Mutating a nanobody against an ArsR/SmtB family transcription factor

The target is an ArsR/SmtB family transcription factor from Fibrella forsythiae: MPYQPTSTFEQAAYLLKGIAHPLRMQILKLLEQTPGLSVTDLMDRLQAEQSLVSHHLTRMRRKGLVVAEREGKNAYYSLSDQRFVTIIDLILDSRQLKALLGKAARGLAT

The starting nanobody, numbered sequentially rather than by an antibody scheme, is: QVQLQESGGGVVGPGGSLRLACAFSGRTDGIYVIAWFRQTPGEERDFVAAIFLSSGVTSYGDFVEGRFTITRDNAKNTVNLQMNFLKPEDTADYYCAAFEIPGFEVTAQYWGQGTQVTVSS

Folding the sequences together gives this model.
């Protein structure tokens, strides 16, 4: 059965599903802070294996969440649109953010 | 590493306003959130407000009740806290802090020296 999502809302849902993964959200936030990171840079910051990071970057690029520029044998990734991080931050703007920062302030060590 | 300096504290009457500023300098890559906390003697620091540096999304402590507004001035590298309708219970030392929170886990935090706000009749 060929399913053809043609409505504006189906296309929006497809994009949001592309964001809805913990590692992808972390990748998007890192790229927002520092554009032009390689797979190795992301592996180091995420403490994640190359195959996992590459897998998600490939999917995210196909969905238009990130752009890649090749230089030599490496690809360097950047956000395609700041609004994807804004969505994430709006979700994280909650009691969880307040609790996270309060806990850190009381402990002073992390 | 980032360095933070608060200013704008002072003495004001009830119902008054003050504008605190947090100037940040040095290395800012990796800083995701700048926040204000306040502390009275013998108590823990209370969360006042936070702003995500790039997106501008904000969060506030419950006691703020719409009276305070946190903003960022990119040209001056400052994060400001506009405090309106001040009450005596707002009297405290106010601290600016910067947080690295990749993956929604605090991996580093940096603090200013604080600025005193006194609300007295």
């Amino acid at each position: 059965m060929p399913y053809q999502p043609t409505s504006t809302f189906e296309q929006a849902a497809y994009l949001l599903k592309g964001i809805a993964h913990p590692l992808r959200m972390q990748i998007l936030k890192l790229l927002e802070q520092t554009p032009g990171l390689s797979v190795t840079d992301l592996m180091d910051r995420l403490q994640a294996e190359q195959s996992l990071v590459s897998h998600h970057l490939t999917r995210m690029r196909r969905k238009g969440l990130v752009v890649a520029e090749r230089e030599g044998k490496n690809a360097y990734y950047s956000l395609s649109d700041q609004r994807f991080v804004t969505i994430i931050d709006l979700i994280l703007d909650s009691r969880q953010l307040k609790a996270l920062l309060g806990k850190a302030a009381r402990g002073l060590a992390t | 590493q980032v360095q933070l300096q608060e200013s704008g504290g002072g003495v004001v009457g009830p119902g008054g306003s003050l504008r605190l500023a947090c100037a940040f300098s040095g290395r800012t890559d990796g800083i995701y959130v700048i926040a204000w906390f306040r502390q009275t003697p013998g108590e823990e620091r209370d969360f006042v407000a936070a702003i995500f540096l790039s997106s501008g999304v904000t969060s506030y402590g419950d006691f703020v009740e719409g009276r305070f507004t946190i903003t960022r001035d990119n040209a001056k590298n400052t994060v400001n806290l506009q405090m309106n309708f001040l009450k005596p219970e707002d009297t405290a030392d106010y601290y600016c802090a910067a947080f690295e929170i990749p993956g929604f886990e605090v991996t580093a935090q940096y603090w200013g020296q604080g600025t005193q706000v006194t609300v007295s009749s």

All structures and binding effects here are computed predictions, not experimental findings.

Round 1. The binder's Val33 grazes target Leu101, and its Ser55 hydrogen-bonds to target Asp89. Are Val33 to Trp and Ser55 to Gln tolerated without loss of affinity?

Result: No, predicted affinity falls sharply, and the starting design remains the incumbent, the best so far. The variant cannot be placed reliably on the target. Both side chains grow, so crowding is plausible.

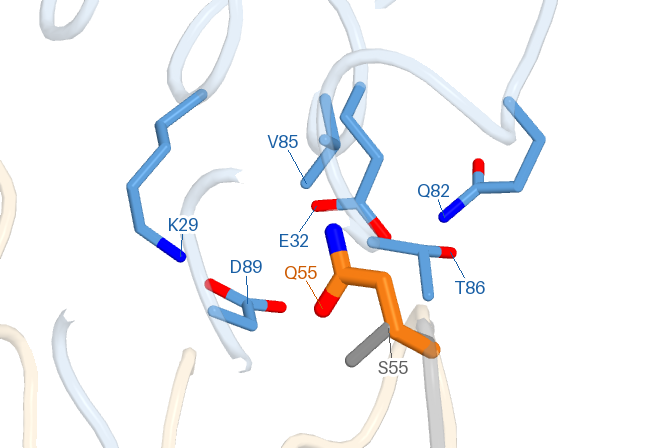
Ser55 to Gln, overlaid on the earlier pose near target Thr86 and Asp89, with the old side chain gray, the new one orange and target residues blue. Here and below, any dashes link polar atoms that lie close in one sampled model; the discussion ignores those that don't recur across predictions.

Round 2. In CDR3, Gly103 brushes target Gln26 and Thr107 has no lasting contact. Are Gly103 to Asn and Thr107 to Asp positive, negative or null for affinity?

Result: Strongly negative, by prediction, so both are dropped. No dependable pose emerges, and the sparse original contacts do not explain why.

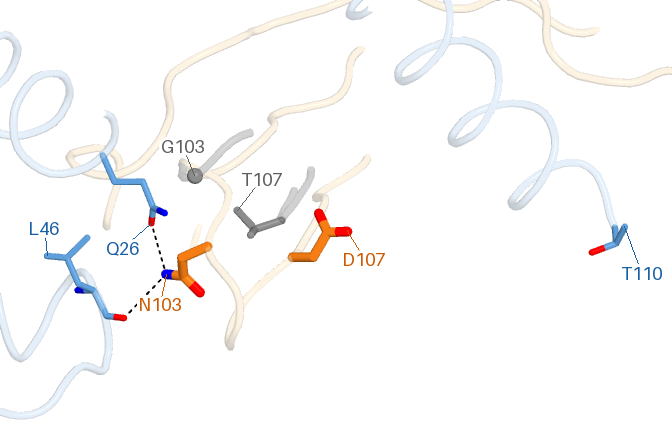
Gly103 to Asn and Thr107 to Asp, with target Gln26, Leu46 and Thr110.

Round 3. Binder Ile31 makes a backbone hydrogen bond to target Gln33, and Ser54 hydrogen-bonds to target Glu32. With Ile31 to Leu and Ser54 to Asp, would this become a poorer binder?

Result: Yes, it is predicted to be poorer and is discarded. Its position is uncertain, but aspartate beside Glu32 would bring like charges together.

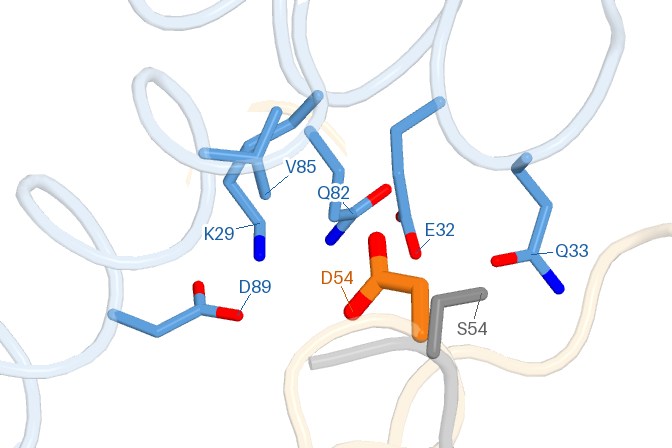
Ser54 to Asp, overlaid on the earlier pose near target Glu32 and Gln33.

Round 4. CDR3's Phe104 nestles against target Leu92, Gln96, Leu97 and Leu100, while binder Ala108 has no stable contact. Would Phe104 to Ile with Ala108 to Thr bind more weakly than the incumbent, or more strongly?

Result: More weakly, the prediction says, and the incumbent stays. The pose is unresolved. Isoleucine is hydrophobic too, but may cover this leucine-rich patch less well than a flat ring.

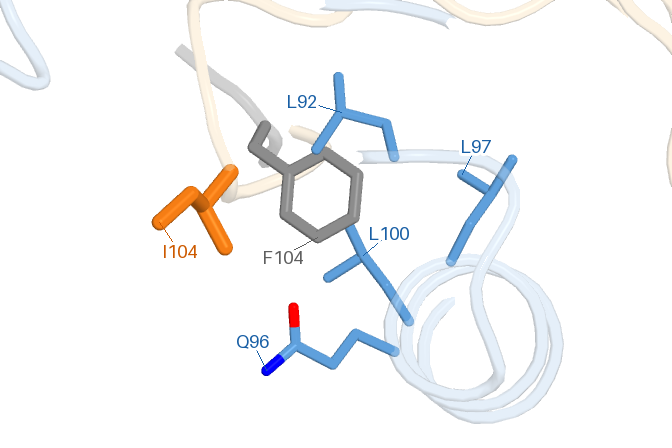
Phe104 to Ile, with target Leu92, Gln96, Leu97 and Leu100.

Round 5. Binder Val33 lies at the edge of target Leu101, and Ser54 bonds to target Glu32. How do Val33 to Tyr and Ser54 to Arg change affinity?

Result: They lower predicted affinity greatly and are rejected, with no trustworthy pose. Arginine should suit an acidic neighbor, so suspicion falls on a second bulky ring at position 33.

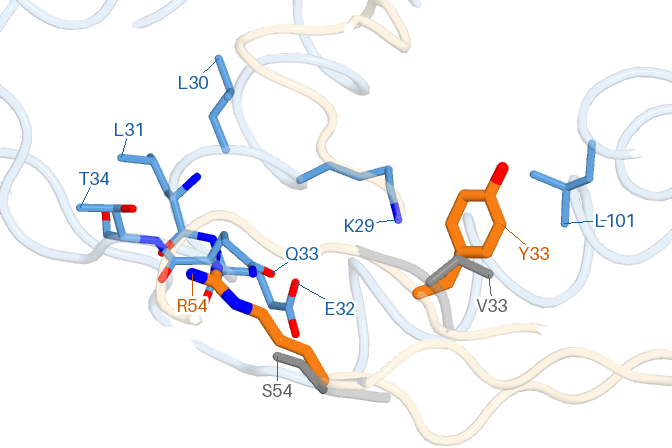
Ser54 to Arg and Val33 to Tyr, overlaid on the earlier pose near target Glu32 and Leu101.

Round 6. Again binder Ser54 starts on target Glu32, and binder Ala108 has no regular partner. If we introduce Ser54 to Leu and Ala108 to Asp, does binding go down?

Result: Yes, predicted binding drops, and neither is kept. The placement is unclear. Leucine offers a carboxylate nothing polar, though the new aspartate could also be responsible.

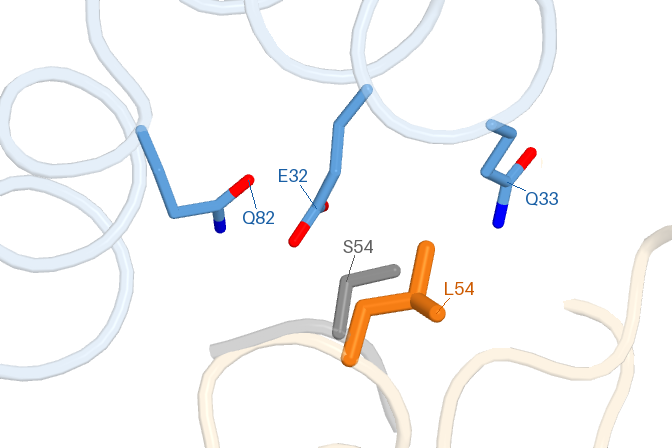
Ser54 to Leu, with target Glu32, Gln33 and Gln82.

Round 7. CDR2's Phe52 rests on target Asp89 and Leu97, and Phe104 covers the target's leucine patch. Does affinity survive Phe52 to Arg and Phe104 to Ser?

Result: No, the predicted loss is large, and the incumbent holds. No convincing complex forms, perhaps because two rings flanking target Leu97 give way to polar groups.

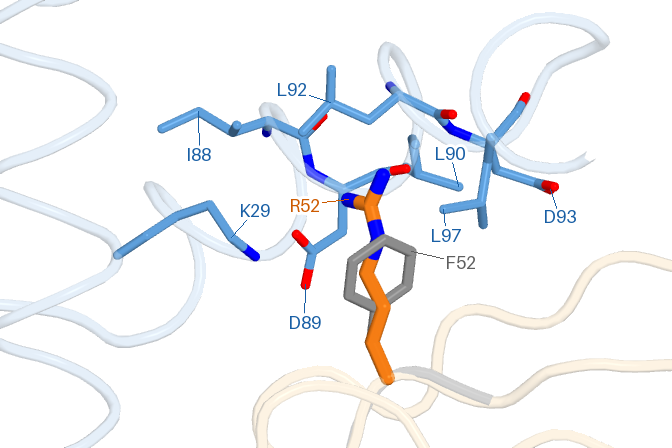
Phe52 to Arg, overlaid on the earlier pose near target Asp89 and Leu97.

Round 8. Binder Gly30 skims target Gln33, Thr58 skims target Asp93, and Ser59 hydrogen-bonds to that aspartate. How should we rate Gly30 to Ser, Thr58 to Ile and Ser59 to Arg?

Result: Heavily negative in prediction, so all are dropped. The pose is indeterminate. Arginine could complement Asp93 in charge, but may be too long for this spot.

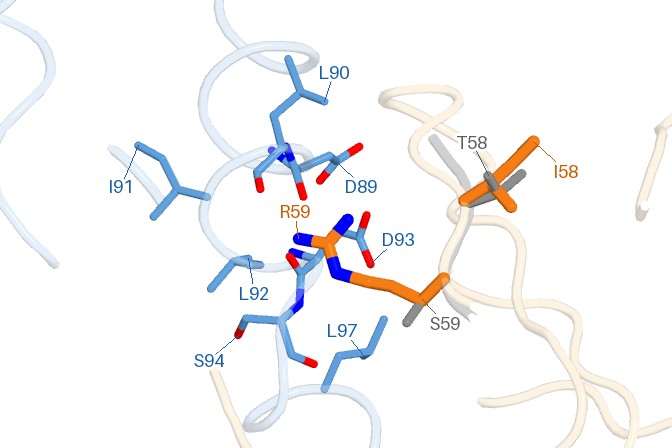
Ser59 to Arg and Thr58 to Ile, overlaid on the earlier pose near target Asp93, Ser94 and Leu97.

Round 9. Binder Ser54 bonds to target Glu32, and Gly103 only just reaches target Gln26. Suppose Ser54 to Arg and Gly103 to Ile were present: would the binder be poorer?

Result: No, it is predicted to be better and becomes the incumbent. Arg54 lies against Glu32 without the hydrogen bond, Ile103 sits on Gln26, and binder Ile101 gains contact with target Leu100. Opposite charges and added buried surface may both help. Arg54 is evidently acceptable here, which further implicates Tyr33 in round 5.

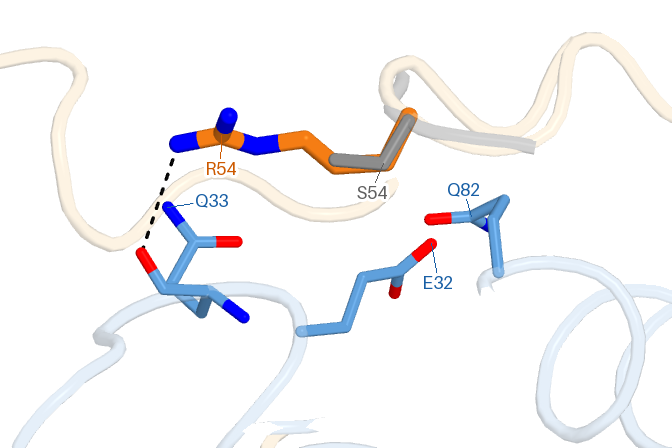
Ser54 to Arg, with target Glu32, Gln33 and Gln82.

Round 10. In this incumbent, Arg54 meets target Glu32, Val57 meets target Asp89 and Leu90, and Phe104 meets target Leu92. Would Arg54 to Ser, Val57 to Arg and Phe104 to Gly weaken or strengthen binding?

Result: Predicted binding is much weaker, and the incumbent stands. The variant has no clear pose. Losing two hydrophobic side chains is a likely cause, though the three mutations cannot be separated.

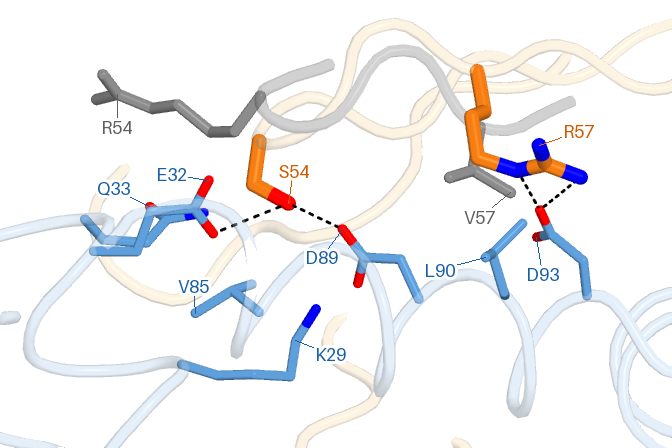
Arg54 to Ser and Val57 to Arg, with target Glu32, Asp89 and Leu90.

Round 11. CDR1's Tyr32 leans on target Lys29 and Gln33, while binder Glu100 has no consistent contact. What do Tyr32 to Asn and Glu100 to Gln do to affinity?

Result: They raise predicted affinity, and both are carried forward. Asn32 holds no persistent contact, Gln100 grazes target Gln33, and binder Gly30 gains a backbone hydrogen bond to Gln33. Removing the ring may let CDR1 settle differently, or shedding a negative charge may help.

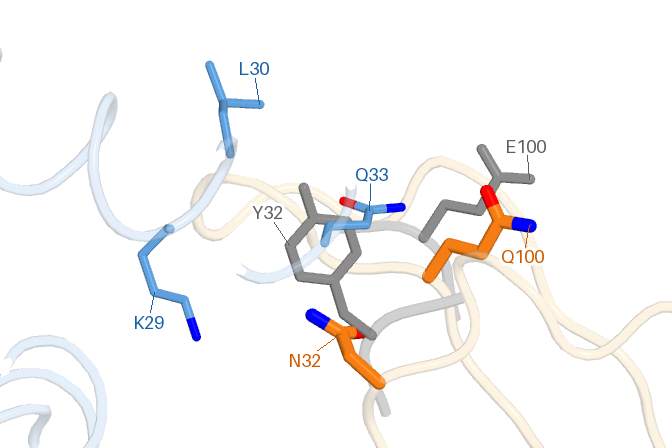
Tyr32 to Asn and Glu100 to Gln, with target Lys29, Leu30 and Gln33.

Round 12. Binder Gly30 now bonds to target Gln33, Thr58 has no lasting partner, and Ser59 brushes target Ser94 and Leu97. Does binding go down with Gly30 to Leu, Thr58 to Ala and Ser59 to Asn?

Result: No, predicted binding goes up, making this the incumbent. Binder Leu30 keeps the backbone bond and adds packing against Gln33. Asn59 settles onto Ser94 and Leu97, while Ala58 stays uninvolved. Binder Asn32 gains a hydrogen bond to Gln33, and Phe99 reaches target Ala104. Modestly larger side chains at 30 and 59 seem to fill available space.

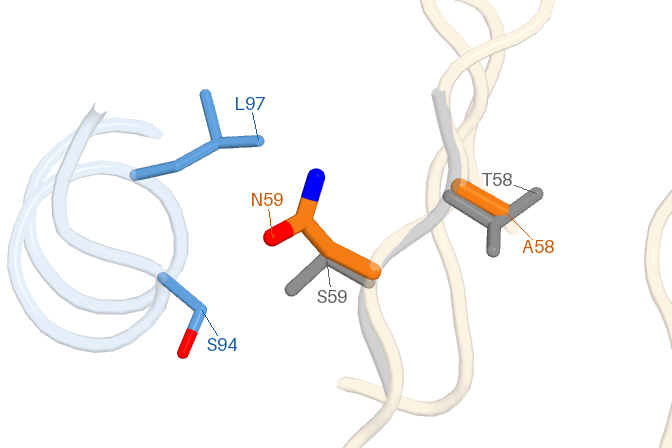
Ser59 to Asn and Thr58 to Ala, with target Ser94 and Leu97.

Round 13. Binder Asn32 hydrogen-bonds to target Gln33, and Arg54 lies along target Glu32. Are the reversions Asn32 to Tyr and Arg54 to Ser tolerated?

Result: No, predicted affinity falls steeply, so both are rejected. Ser54 regains its bond to Glu32, but Tyr32 merely rests against Gln33. Binder Leu30 loses its hold on Gln33, and binder Asp29 bonds there through its backbone instead. The ring may push CDR1 out of position, and losing arginine's charge may add to the cost.

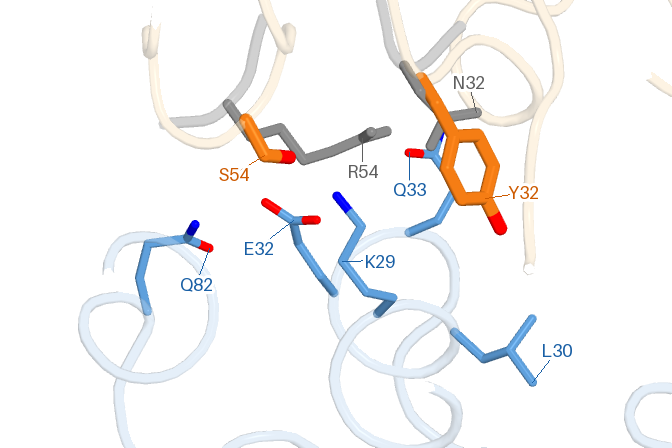
Arg54 to Ser and Asn32 to Tyr, with target Lys29, Glu32 and Gln33.

Round 14. Binder Asn59 contacts target Ser94 and Leu97, and Phe104 spans target Leu92, Gln96, Leu97 and Leu100. Are Asn59 to Ser and Phe104 to Gly positive, negative or null?

Result: Negative, by prediction, and neither is retained. Ser59 keeps only Ser94, Gly104 scarcely reaches Leu100, and binder Phe99 leaves target Ala104. A new backbone hydrogen bond from Ile103 to target Gln26 apparently cannot offset the uncovered hydrophobic surface.

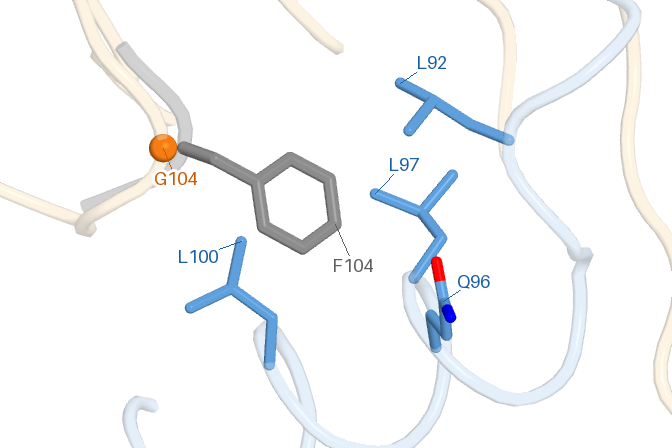
Phe104 to Gly, with target Leu92, Gln96, Leu97 and Leu100.

Round 15. Binder Ser55 tucks against target Thr86 and hydrogen-bonds to Asp89, while Phe99 lies on target Leu101 and Ala104. Would Ser55 to Thr and Phe99 to Pro make a poorer binder?

Result: Yes, a far poorer one in prediction, without a credible pose, so the incumbent remains. Threonine keeps a hydroxyl but adds a branch, while proline removes an aromatic ring and may distort the base of CDR3.

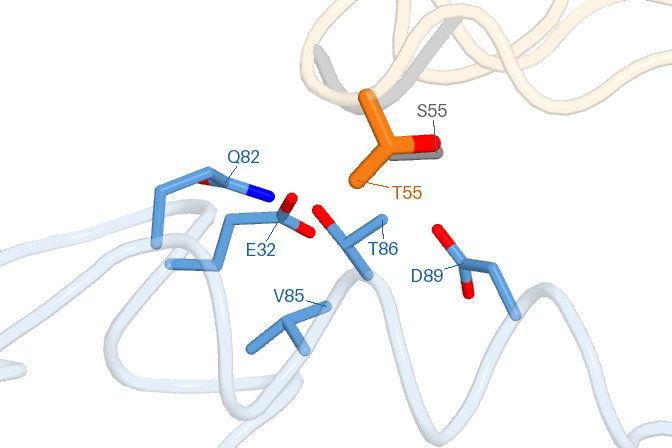
Ser55 to Thr, overlaid on the earlier pose near target Thr86 and Asp89.

Round 16. Binder Phe52 and Phe104 flank target Leu97, and Gln109 hydrogen-bonds to the backbone of target Ala104. Is binding weaker or stronger with Phe52 to Ile, Phe104 to Tyr and Gln109 to Gly?

Result: It is predicted to be much weaker, and the set is discarded. The pose is uncertain. With a ring and a hydrogen-bonding side chain also gone, tyrosine's hydroxyl cannot be singled out.

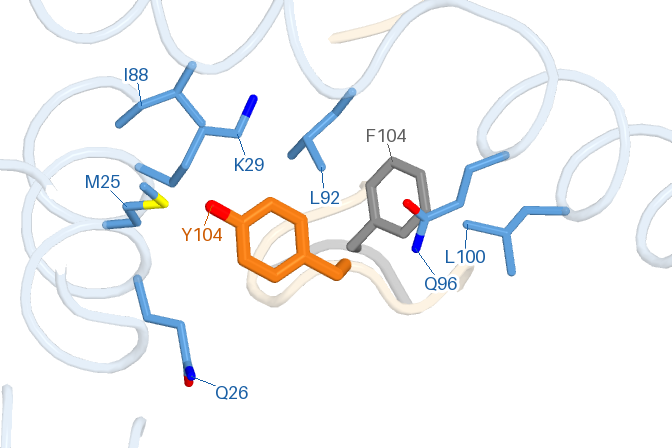
Phe104 to Tyr, with target Lys29, Leu92, Gln96 and Leu100.

Round 17. Binder Ser55 bonds to target Asp89, and Glu105 lightly touches target Leu100. How do Ser55 to Glu and Glu105 to Ser affect affinity?

Result: Predicted affinity drops a long way, and the incumbent stays. No reliable pose appears. Glutamate could repel Asp89, and the losses accompanying glutamine and threonine suggest that space is also tight.

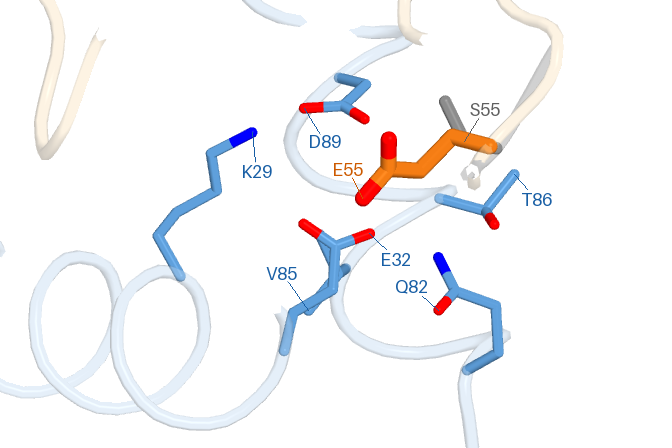
Ser55 to Glu, overlaid on the earlier pose near target Glu32, Thr86 and Asp89.

Round 18. Binder Phe99 covers target Leu101 and Ala104, and Phe104 occupies the leucine patch. If we introduce Phe99 to Leu and Phe104 to Leu, does binding go down?

Result: Yes, predicted binding declines, and both are dropped. The new leucines only skim target Leu101 and Leu100, respectively, probably lacking the rings' reach. Binder Phe47 gains contact with target Leu101, and Tyr60 a backbone bond to target Lys98. However, binder Asn32 loses its bond to Gln33, and Phe37 and Asn59 slip off target Gly102 and Ser94.

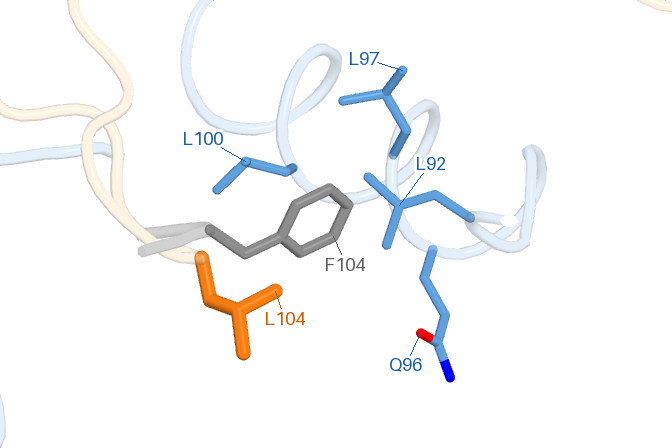
Phe104 to Leu, with target Leu92, Gln96, Leu97 and Leu100.

Round 19. Binder Ile103 sits on target Gln26 and Leu30, and Gln109 bonds to the backbone of target Ala104. Are Ile103 to Asn and Gln109 to Ile tolerated without loss of affinity?

Result: No, the predicted loss is severe, and the incumbent holds. Asn103 finds no stable partner, and Ile109 only brushes target Ala109 and Thr110. Binder Leu30 also releases target Gln33, and Ser55 loses its packing against Asp89. The swap apparently puts a polar group where a hydrophobic one fits, and the reverse.

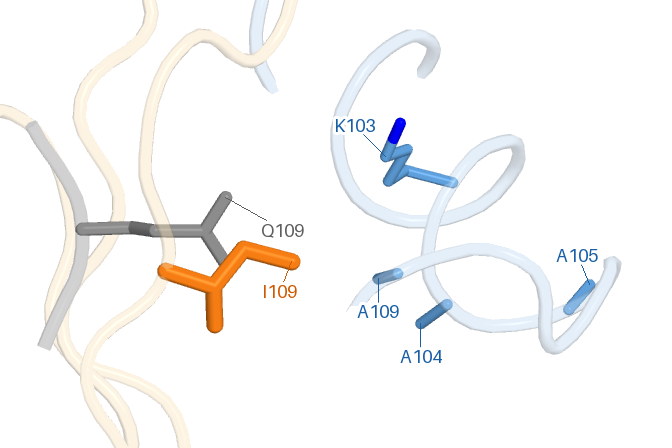
Gln109 to Ile, with target Lys103, Ala104, Ala105 and Ala109.

The best design is the one from round 12, predicted to bind far better than the start, with a confidently modelled interface. It carries Gly30 to Leu, Tyr32 to Asn, Ser54 to Arg, Thr58 to Ala, Ser59 to Asn, Glu100 to Gln and Gly103 to Ile: QVQLQESGGGVVGPGGSLRLACAFSGRTDLINVIAWFRQTPGEERDFVAAIFLRSGVANYGDFVEGRFTITRDNAKNTVNLQMNFLKPEDTADYYCAAFQIPIFEVTAQYWGQGTQVTVSS

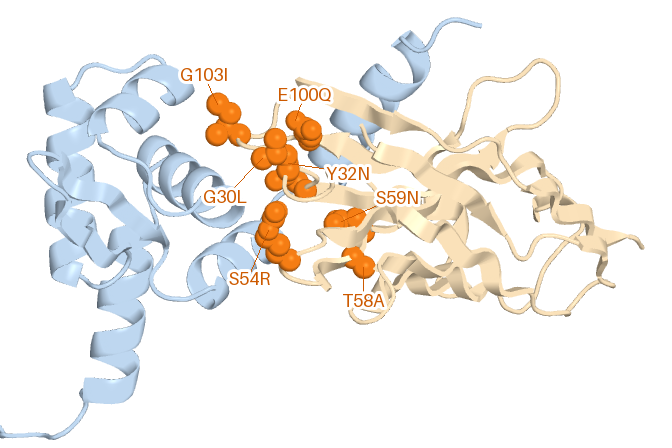
The final complex, with the target pale blue, the binder pale orange and side chains that differ from the start as orange spheres.

What does this target want? Mutations always came in groups, so single-position preferences are inferences. The predictions favor broad hydrophobic coverage of the target's helical stretch from Leu97 to Ala105 and nearby Leu92, led by binder Phe52, Phe99 and Phe104. Binder Ile101 and Val106 and the framework's Phe37, Phe47 and Trp111 also contribute contacts, though they were never varied. Isoleucine suits binder position 103, against target Gln26 and Leu30, and valine suits 57, against target Leu90.

Around that core, the predictions favor binder Leu30 and Asn32 holding target Gln33, Arg54 beside target Glu32, a small Ser55 bonding to target Asp89, Asn59 on target Ser94 and Leu97, and Gln109 bonding to the backbone of target Ala104. They argue against bulky rings at binder positions 32 and 33, acids at 54 and 55, asparagine at 103, and replacing the central phenylalanines, even with other hydrophobic residues.